# A helical minibinder against fungal cofilin

A methionine on one of the target's helices sits at the center of this site, with nonpolar and small residues close by and charged side chains farther out. The target is fungal cofilin, an actin-binding protein, and the binder is a 66-residue minibinder with three helices.

Target sequence: MLSPASASQHSAQPGAQIGRTSHTPATESQPVPLPSPASEGRRVQVNSQCLDSFQELKLGKKTKYIVFKLSADNTQIEVEKTSPSASYDDFLNDLPPNSPRYAVYDFEYEKDGGKRNKICFYAWSPDEAKIKEKMLYASSKDALRRSLVGVANEIQGTDSSEVAYDEVLDKISRGTS

Starting binder: QSSISIRDLIEILRELFKDEDDEDREFFEEFAEELIEIEDEFDEEELISILQDLLRILMRKRRRAQ

Modelled complex:
């Protein structure tokens, strides 16, 4: 009695092709990593999440503020936190007392019987931060700042008094329109 | 703006760093050397703005220490 031959059937599915063999002739145009803090800050990349989150903040629906930081290797500016909270105290509590940050806050205020909004950019550089971090954040600021189209005001803060609600309100409400 | 140059701002900042640790002073000197090397790559106003921000930050630290 001859048994039928067992047939193996395989569904071969094409896998993802990972092509990492291409050669990049990036001579002189590819920067060599330098240990210098100025080179790191000047060449920092803005993570795409920064622009994506900022666009969501501009829509005014879910995001009221964003806190940005340098990545651990200082090569990127990245989003640390987004928040829907309209509480300015919540925002200030997210600024570390001994570490620099950048931030944007959608500042709502009243003028002429109507509500107005201005997007404020913050360069937070507290007195207790390390000097090296202050220097890196100072040199990296323009990379982020130029990417954020629609910022109305820039605020430099070295302590809580410089970023206090009433101080910022005074600065932004003196401008017309 | 006024006649303040990148090199003038670096000299002022260097004076502020004389009282800092050797490591922080060395870090500043490397930072300053690179800014001078790239001076032609960037807008002068951009580099002046970086240095003015640092000066403002460090001057506030010194006033609080008094």

Nothing here is measured: structures and outcomes alike are computational predictions. Each variant is compared with the baseline, the best design up to that point.

## Helices 2 and 3 across the target's face

The variant with lysine in place of Arg60, on binder helix 3, is predicted to bind about as well as the baseline. The arginine lies against the target's Thr158 and forms a salt bridge with Glu162. Lysine keeps that bridge, adds one to Asp159 and hydrogen-bonds to Thr158, but the binder shifts, and its Glu20 and Glu23 lose their packing on the target's Ile131 and Lys132. Either positive side chain seems to suit this acidic patch. Arg60 stays.

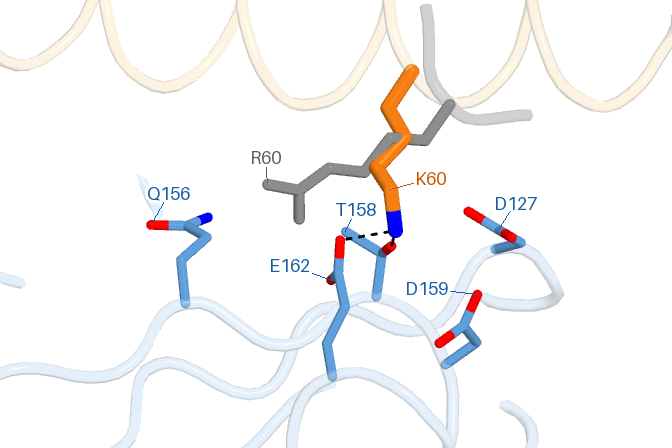
Lysine (orange) in place of Arg60 (gray), with the target's residues in blue, including Thr158, Asp159 and Glu162. These views use one predicted model apiece and draw its polar contacts as dashes; the discussion ignores those that don't recur across predictions.

Once histidine is in place of Phe31, on binder helix 2, predicted affinity is much lower. The phenyl ring covers the target's Pro37, Met135 and Ser139, whereas the variant has no reliable pose. A smaller, more polar ring is probably a poor cover for this largely nonpolar surface.

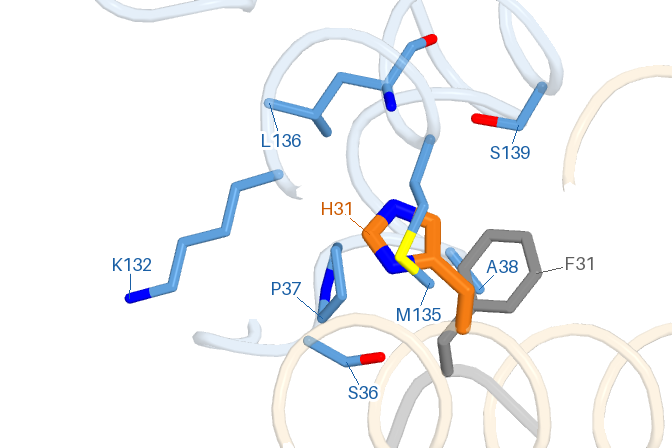
Histidine in place of Phe31, overlaid on the baseline pose near the target's Pro37, Met135 and Ser139.

Phenylalanine in place of Ile57, on binder helix 3, makes predicted binding far weaker. Isoleucine fits against the target's Ser125 and Thr158, and with the ring there the binder cannot be placed with confidence. Both side chains are hydrophobic, so size or shape is the likely problem.

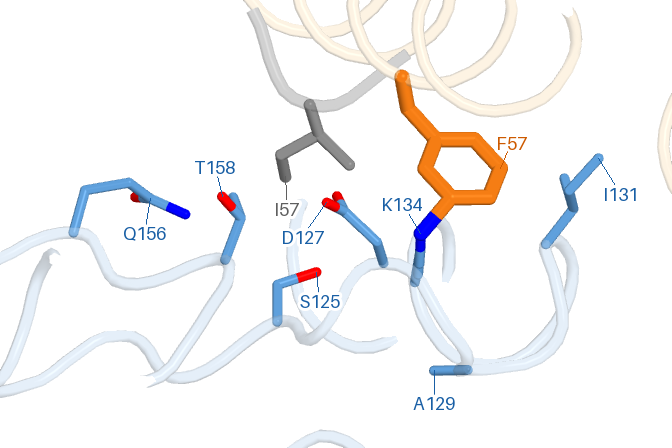
Phenylalanine in place of Ile57, with the target's Ser125, Lys134 and Thr158.

The variant with arginine in place of Leu54, a turn earlier on that helix, is expected to bind much worse. Leucine rests on the target's Met135 and Ala138, while arginine leaves the pose uncertain. Burying a long, charged side chain on this nonpolar spot is presumably costly.

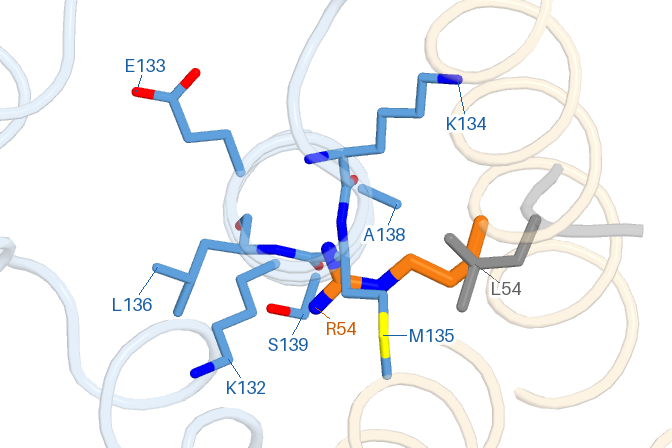
Arginine in place of Leu54, overlaid on the baseline pose beside the target's Met135 and Ala138.

With leucine in place of the binder's Phe31, computed affinity is lower. No dependable pose replaces the ring's contacts with the target's Pro37, Met135 and Ser139. The loss is milder than with histidine, which suggests that nonpolar character helps but cannot fully replace a broad phenyl ring.

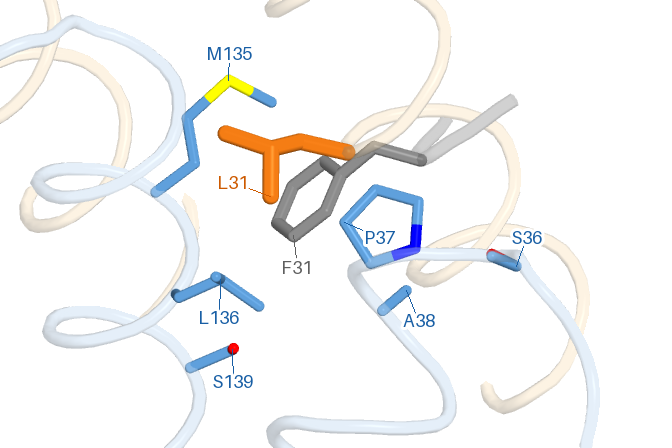
Leucine in place of Phe31, superimposed on the baseline pose near the target's Pro37, Met135 and Ser139.

Glutamate in place of the same Phe31 weakens predicted binding sharply, again without a trustworthy pose. A carboxylate over the target's Pro37 and Met135 would give up water with little in return, consistent with a preference for nonpolar bulk. Phe31 stays.

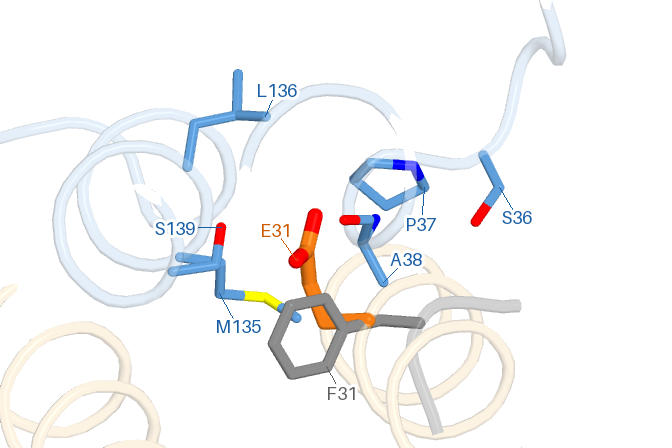
Glutamate in place of Phe31, set on the baseline pose by the target's Pro37, Met135 and Ser139.

The variant with asparagine in place of Glu34, also on binder helix 2, is predicted to bind better. Glutamate hydrogen-bonds to the target's Ser36 and Ser39; the shorter, neutral asparagine simply leans on Ser39. As the pose shifts, the binder's Phe27 reaches the target's Leu136, and its Arg60 and Arg64 gain salt bridges to Asp127 and Glu128, respectively. Binder residues Phe42, Leu54 and Ile57 lose contact with the target's Arg42, Ala138 and Ser125, in that order. The benefit may come from this reseating more than from the asparagine's own contact. Asn34 enters the baseline.

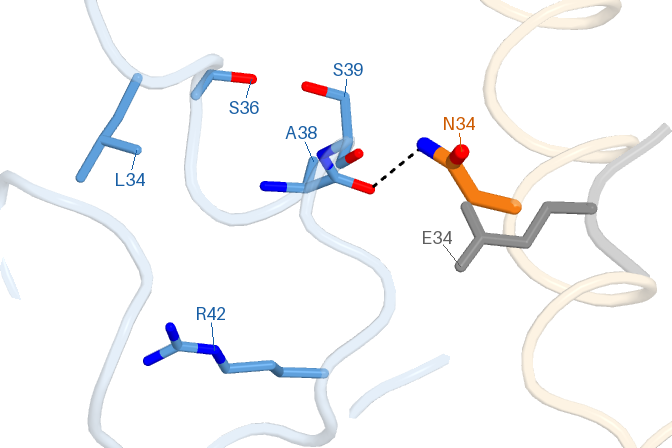
Asparagine in place of Glu34, with the target's Ser36, Ala38 and Ser39.

## The binder's loops and helix 3

Once aspartate is in place of Glu20, in the loop after binder helix 1, expected affinity is lower. In this baseline the glutamate has no consistent target contact, and aspartate only grazes the target's Ile131. The binder moves, regaining some helix 3 packing, but its Asp53 approaches the like-charged target Glu154 and its Arg60 loses the bridge to Asp127. Those distant changes may account for the loss. Glu20 stays.

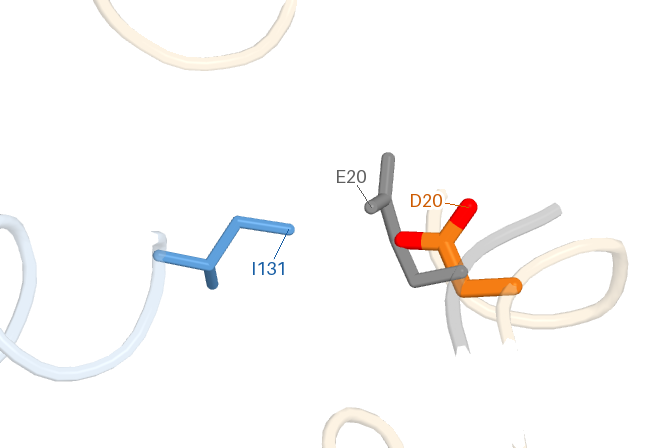
Aspartate in place of Glu20 near the target's Ile131, with the baseline binder overlaid on the new pose.

Serine in place of Ile50, on binder helix 3, makes modelled binding much weaker. Isoleucine sits against the target's Ser139, while serine scarcely reaches Ala138. In the shifted pose, the binder's Lys61 nears the target's positive Lys134, Arg60 loses its bridge to Asp127, and Arg64 trades Glu128 for Asp159. The isoleucine's bulk probably helps hold the helix in position, and it stays.

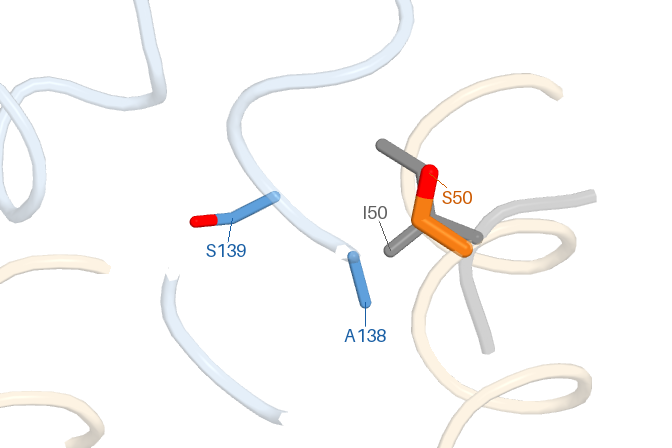
Serine in place of Ile50, with the target's Ala138 and Ser139.

The variant with serine in place of Phe42, in the loop between binder helices 2 and 3, is predicted to bind about the same. The ring lies on the target's Arg43, whereas serine makes no lasting contact and the pose moves. This peripheral packing appears dispensable, though the baseline keeps Phe42.

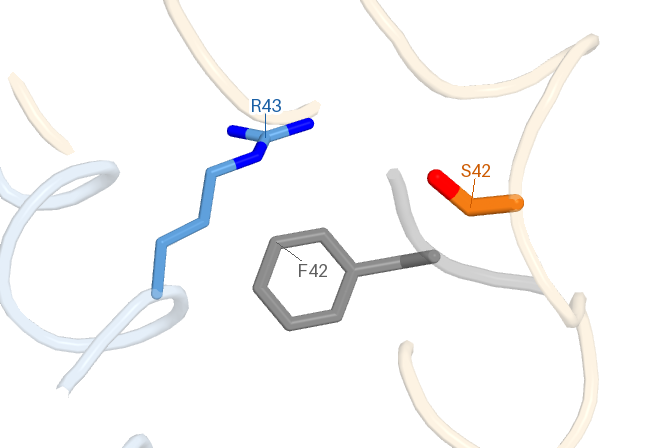
Serine in place of Phe42, next to the target's Arg43.

With glutamate in place of the binder's Leu54, predicted affinity falls steeply. Leucine touches the target's Met135 in this baseline, and the variant finds no convincing pose. Together with the arginine result, this suggests that charge of either sign is unwelcome here.

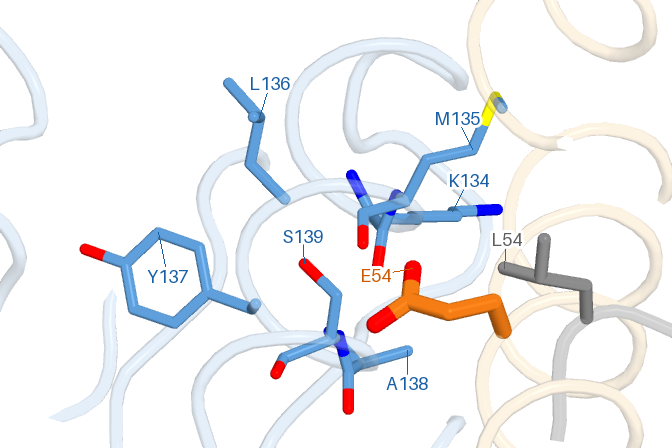
Glutamate in place of Leu54, overlaid on the baseline pose near the target's Lys134, Met135 and Ala138.

Isoleucine in place of Leu54 makes predicted binding far stronger. Both side chains contact the target's Met135, but the pose adjusts and the binder's Lys61 comes to rest on the target's Ile131. Isoleucine keeps the nonpolar character while branching closer to the backbone, which may seat the helix more snugly, although the contacts alone hardly explain so large a gain. Ile54 joins Asn34 in the baseline.

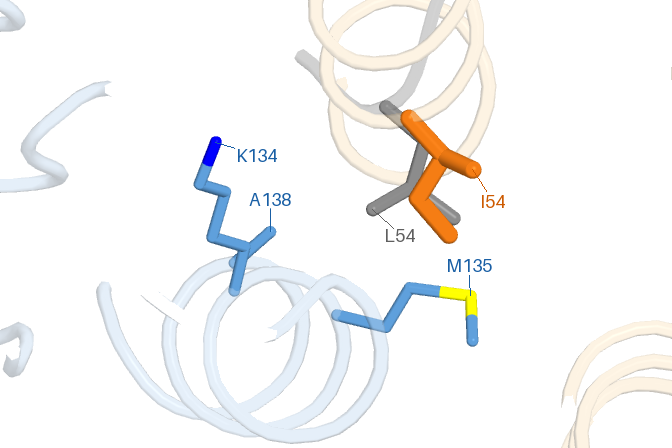
Isoleucine in place of Leu54, with the target's Lys134, Met135 and Ala138.

The variant with leucine in place of the binder's Ile57 is expected to bind far worse. Either isomer lies against the target's Lys134. Elsewhere, the binder's Ile38, Glu41 and Lys61 lose contacts with the target's Arg42, Arg43 and Ile131, respectively, while its Asp24 gains packing on Ile131 and its Arg60 a bridge to Glu162. As with phenylalanine, hydrophobicity seems insufficient without isoleucine's shape. Ile57 stays.

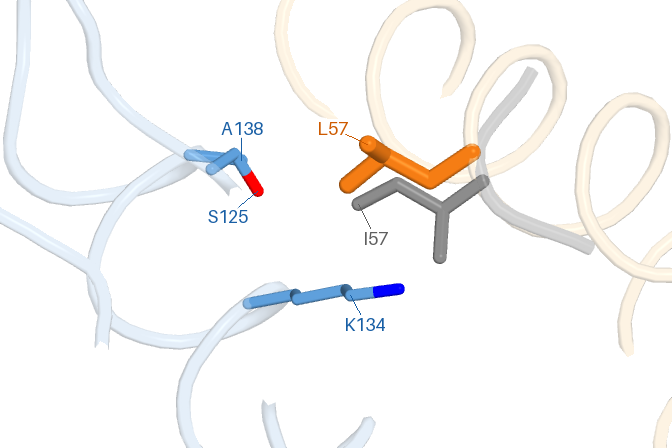
Leucine in place of Ile57, with the target's Ser125, Lys134 and Ala138.

## From the methionine to the arginine-rich edge

Once methionine is in place of Phe28, on binder helix 2, computed affinity is much lower. The ring only brushes the target's Met135, whereas the new side chain packs against both Ile131 and Met135. However, the binder's Glu23 and Lys61 lose their packing on the target's Lys132 and Ile131. The added contact does not explain the drop; perhaps the ring supports the binder's own core. Phe28 stays.

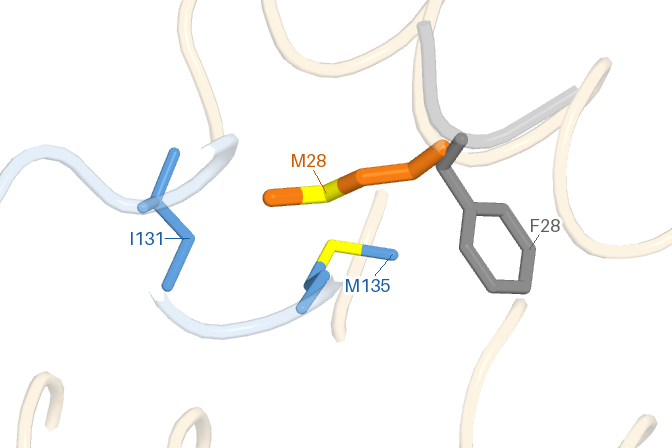
Methionine in place of Phe28, with the target's Ile131 and Met135.

Glutamine in place of Glu46, on binder helix 3, weakens predicted binding. Glutamate bridges to the target's Arg43 and Arg146, despite lying close to the negative Asp142. Glutamine hydrogen-bonds to Asp142 but gives up those salt bridges, and the binder's Asp43 loses its own bridge to Arg146. Attraction to the arginines apparently outweighs the nearby repulsion, and Glu46 stays.

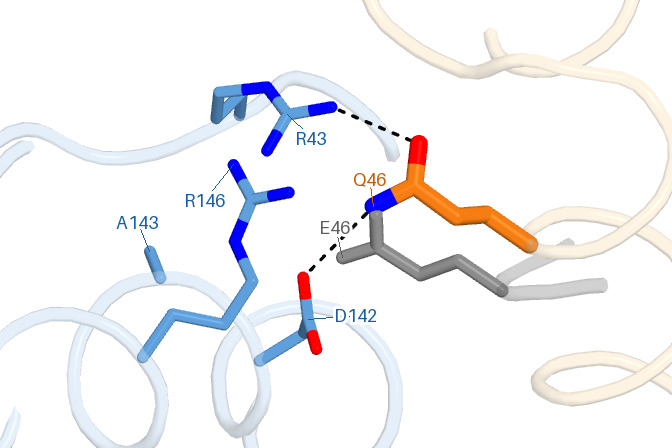
Glutamine in place of Glu46, with the target's Arg43, Asp142 and Arg146.

Alanine in place of Glu41, at the end of binder helix 2, leaves predicted binding about the same. The backbone hydrogen bond to the target's Arg43 survives, while the side chain's bond to that residue's backbone disappears and the binder's Phe42 gains packing on the target's Arg42. The glutamate side chain seems to add little, though the baseline retains it.

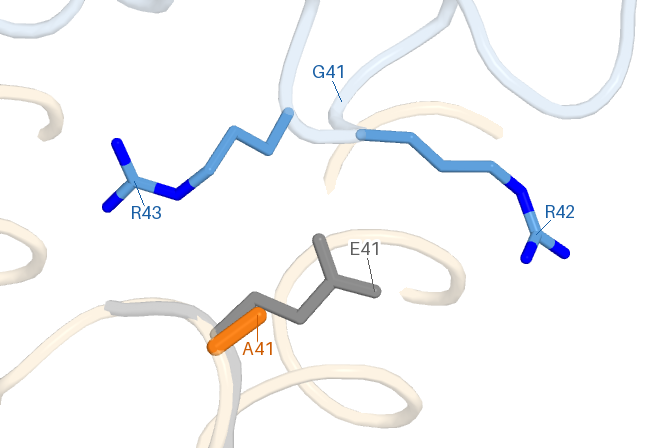
Alanine in place of Glu41, with the target's Gly41, Arg42 and Arg43.

## The whole interface

The best design carries asparagine in place of Glu34 and isoleucine in place of Leu54. It has a confidently modelled interface and is predicted to bind far better than the starting binder.

Final binder: QSSISIRDLIEILRELFKDEDDEDREFFEEFAENLIEIEDEFDEEELISILQDILRILMRKRRRAQ

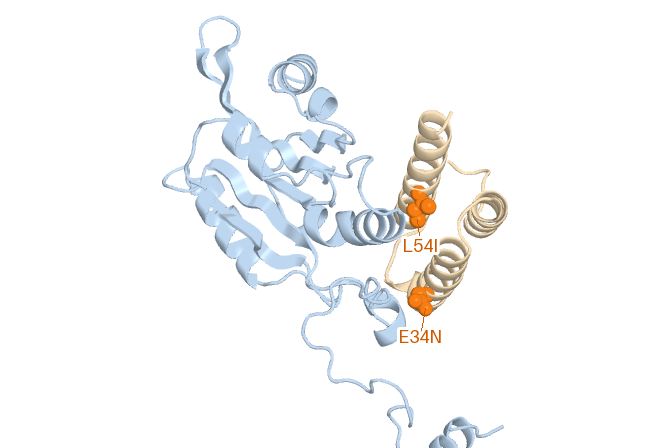
The final complex, with the target in pale blue, the binder in pale orange and the side chains that differ from the start as orange spheres.

The predictions favor a nonpolar cover over the target's Met135 and its neighbors, supplied by the binder's Phe17, Phe27, Phe31 and Ile54. Among the side chains tried, phenylalanine is preferred at binder positions 28 and 31, and isoleucine at 50, 54 and 57. Neutral asparagine is favored over glutamate at 34.

Around that center, the predictions favor complementary charges: an acid at binder position 46 facing the target's Arg43 and Arg146, and a positive residue at 60, alongside Arg64, facing the acidic patch around Asp127 and Asp159. The side chains at binder positions 41 and 42 look more forgiving. The changes to avoid are polar or charged residues at 31, charge at 54, a small polar residue at 50 and a shorter acid at 20. Even one hydrophobic side chain in place of another can be costly, as at 28 and 57, so shape appears to matter along with chemistry.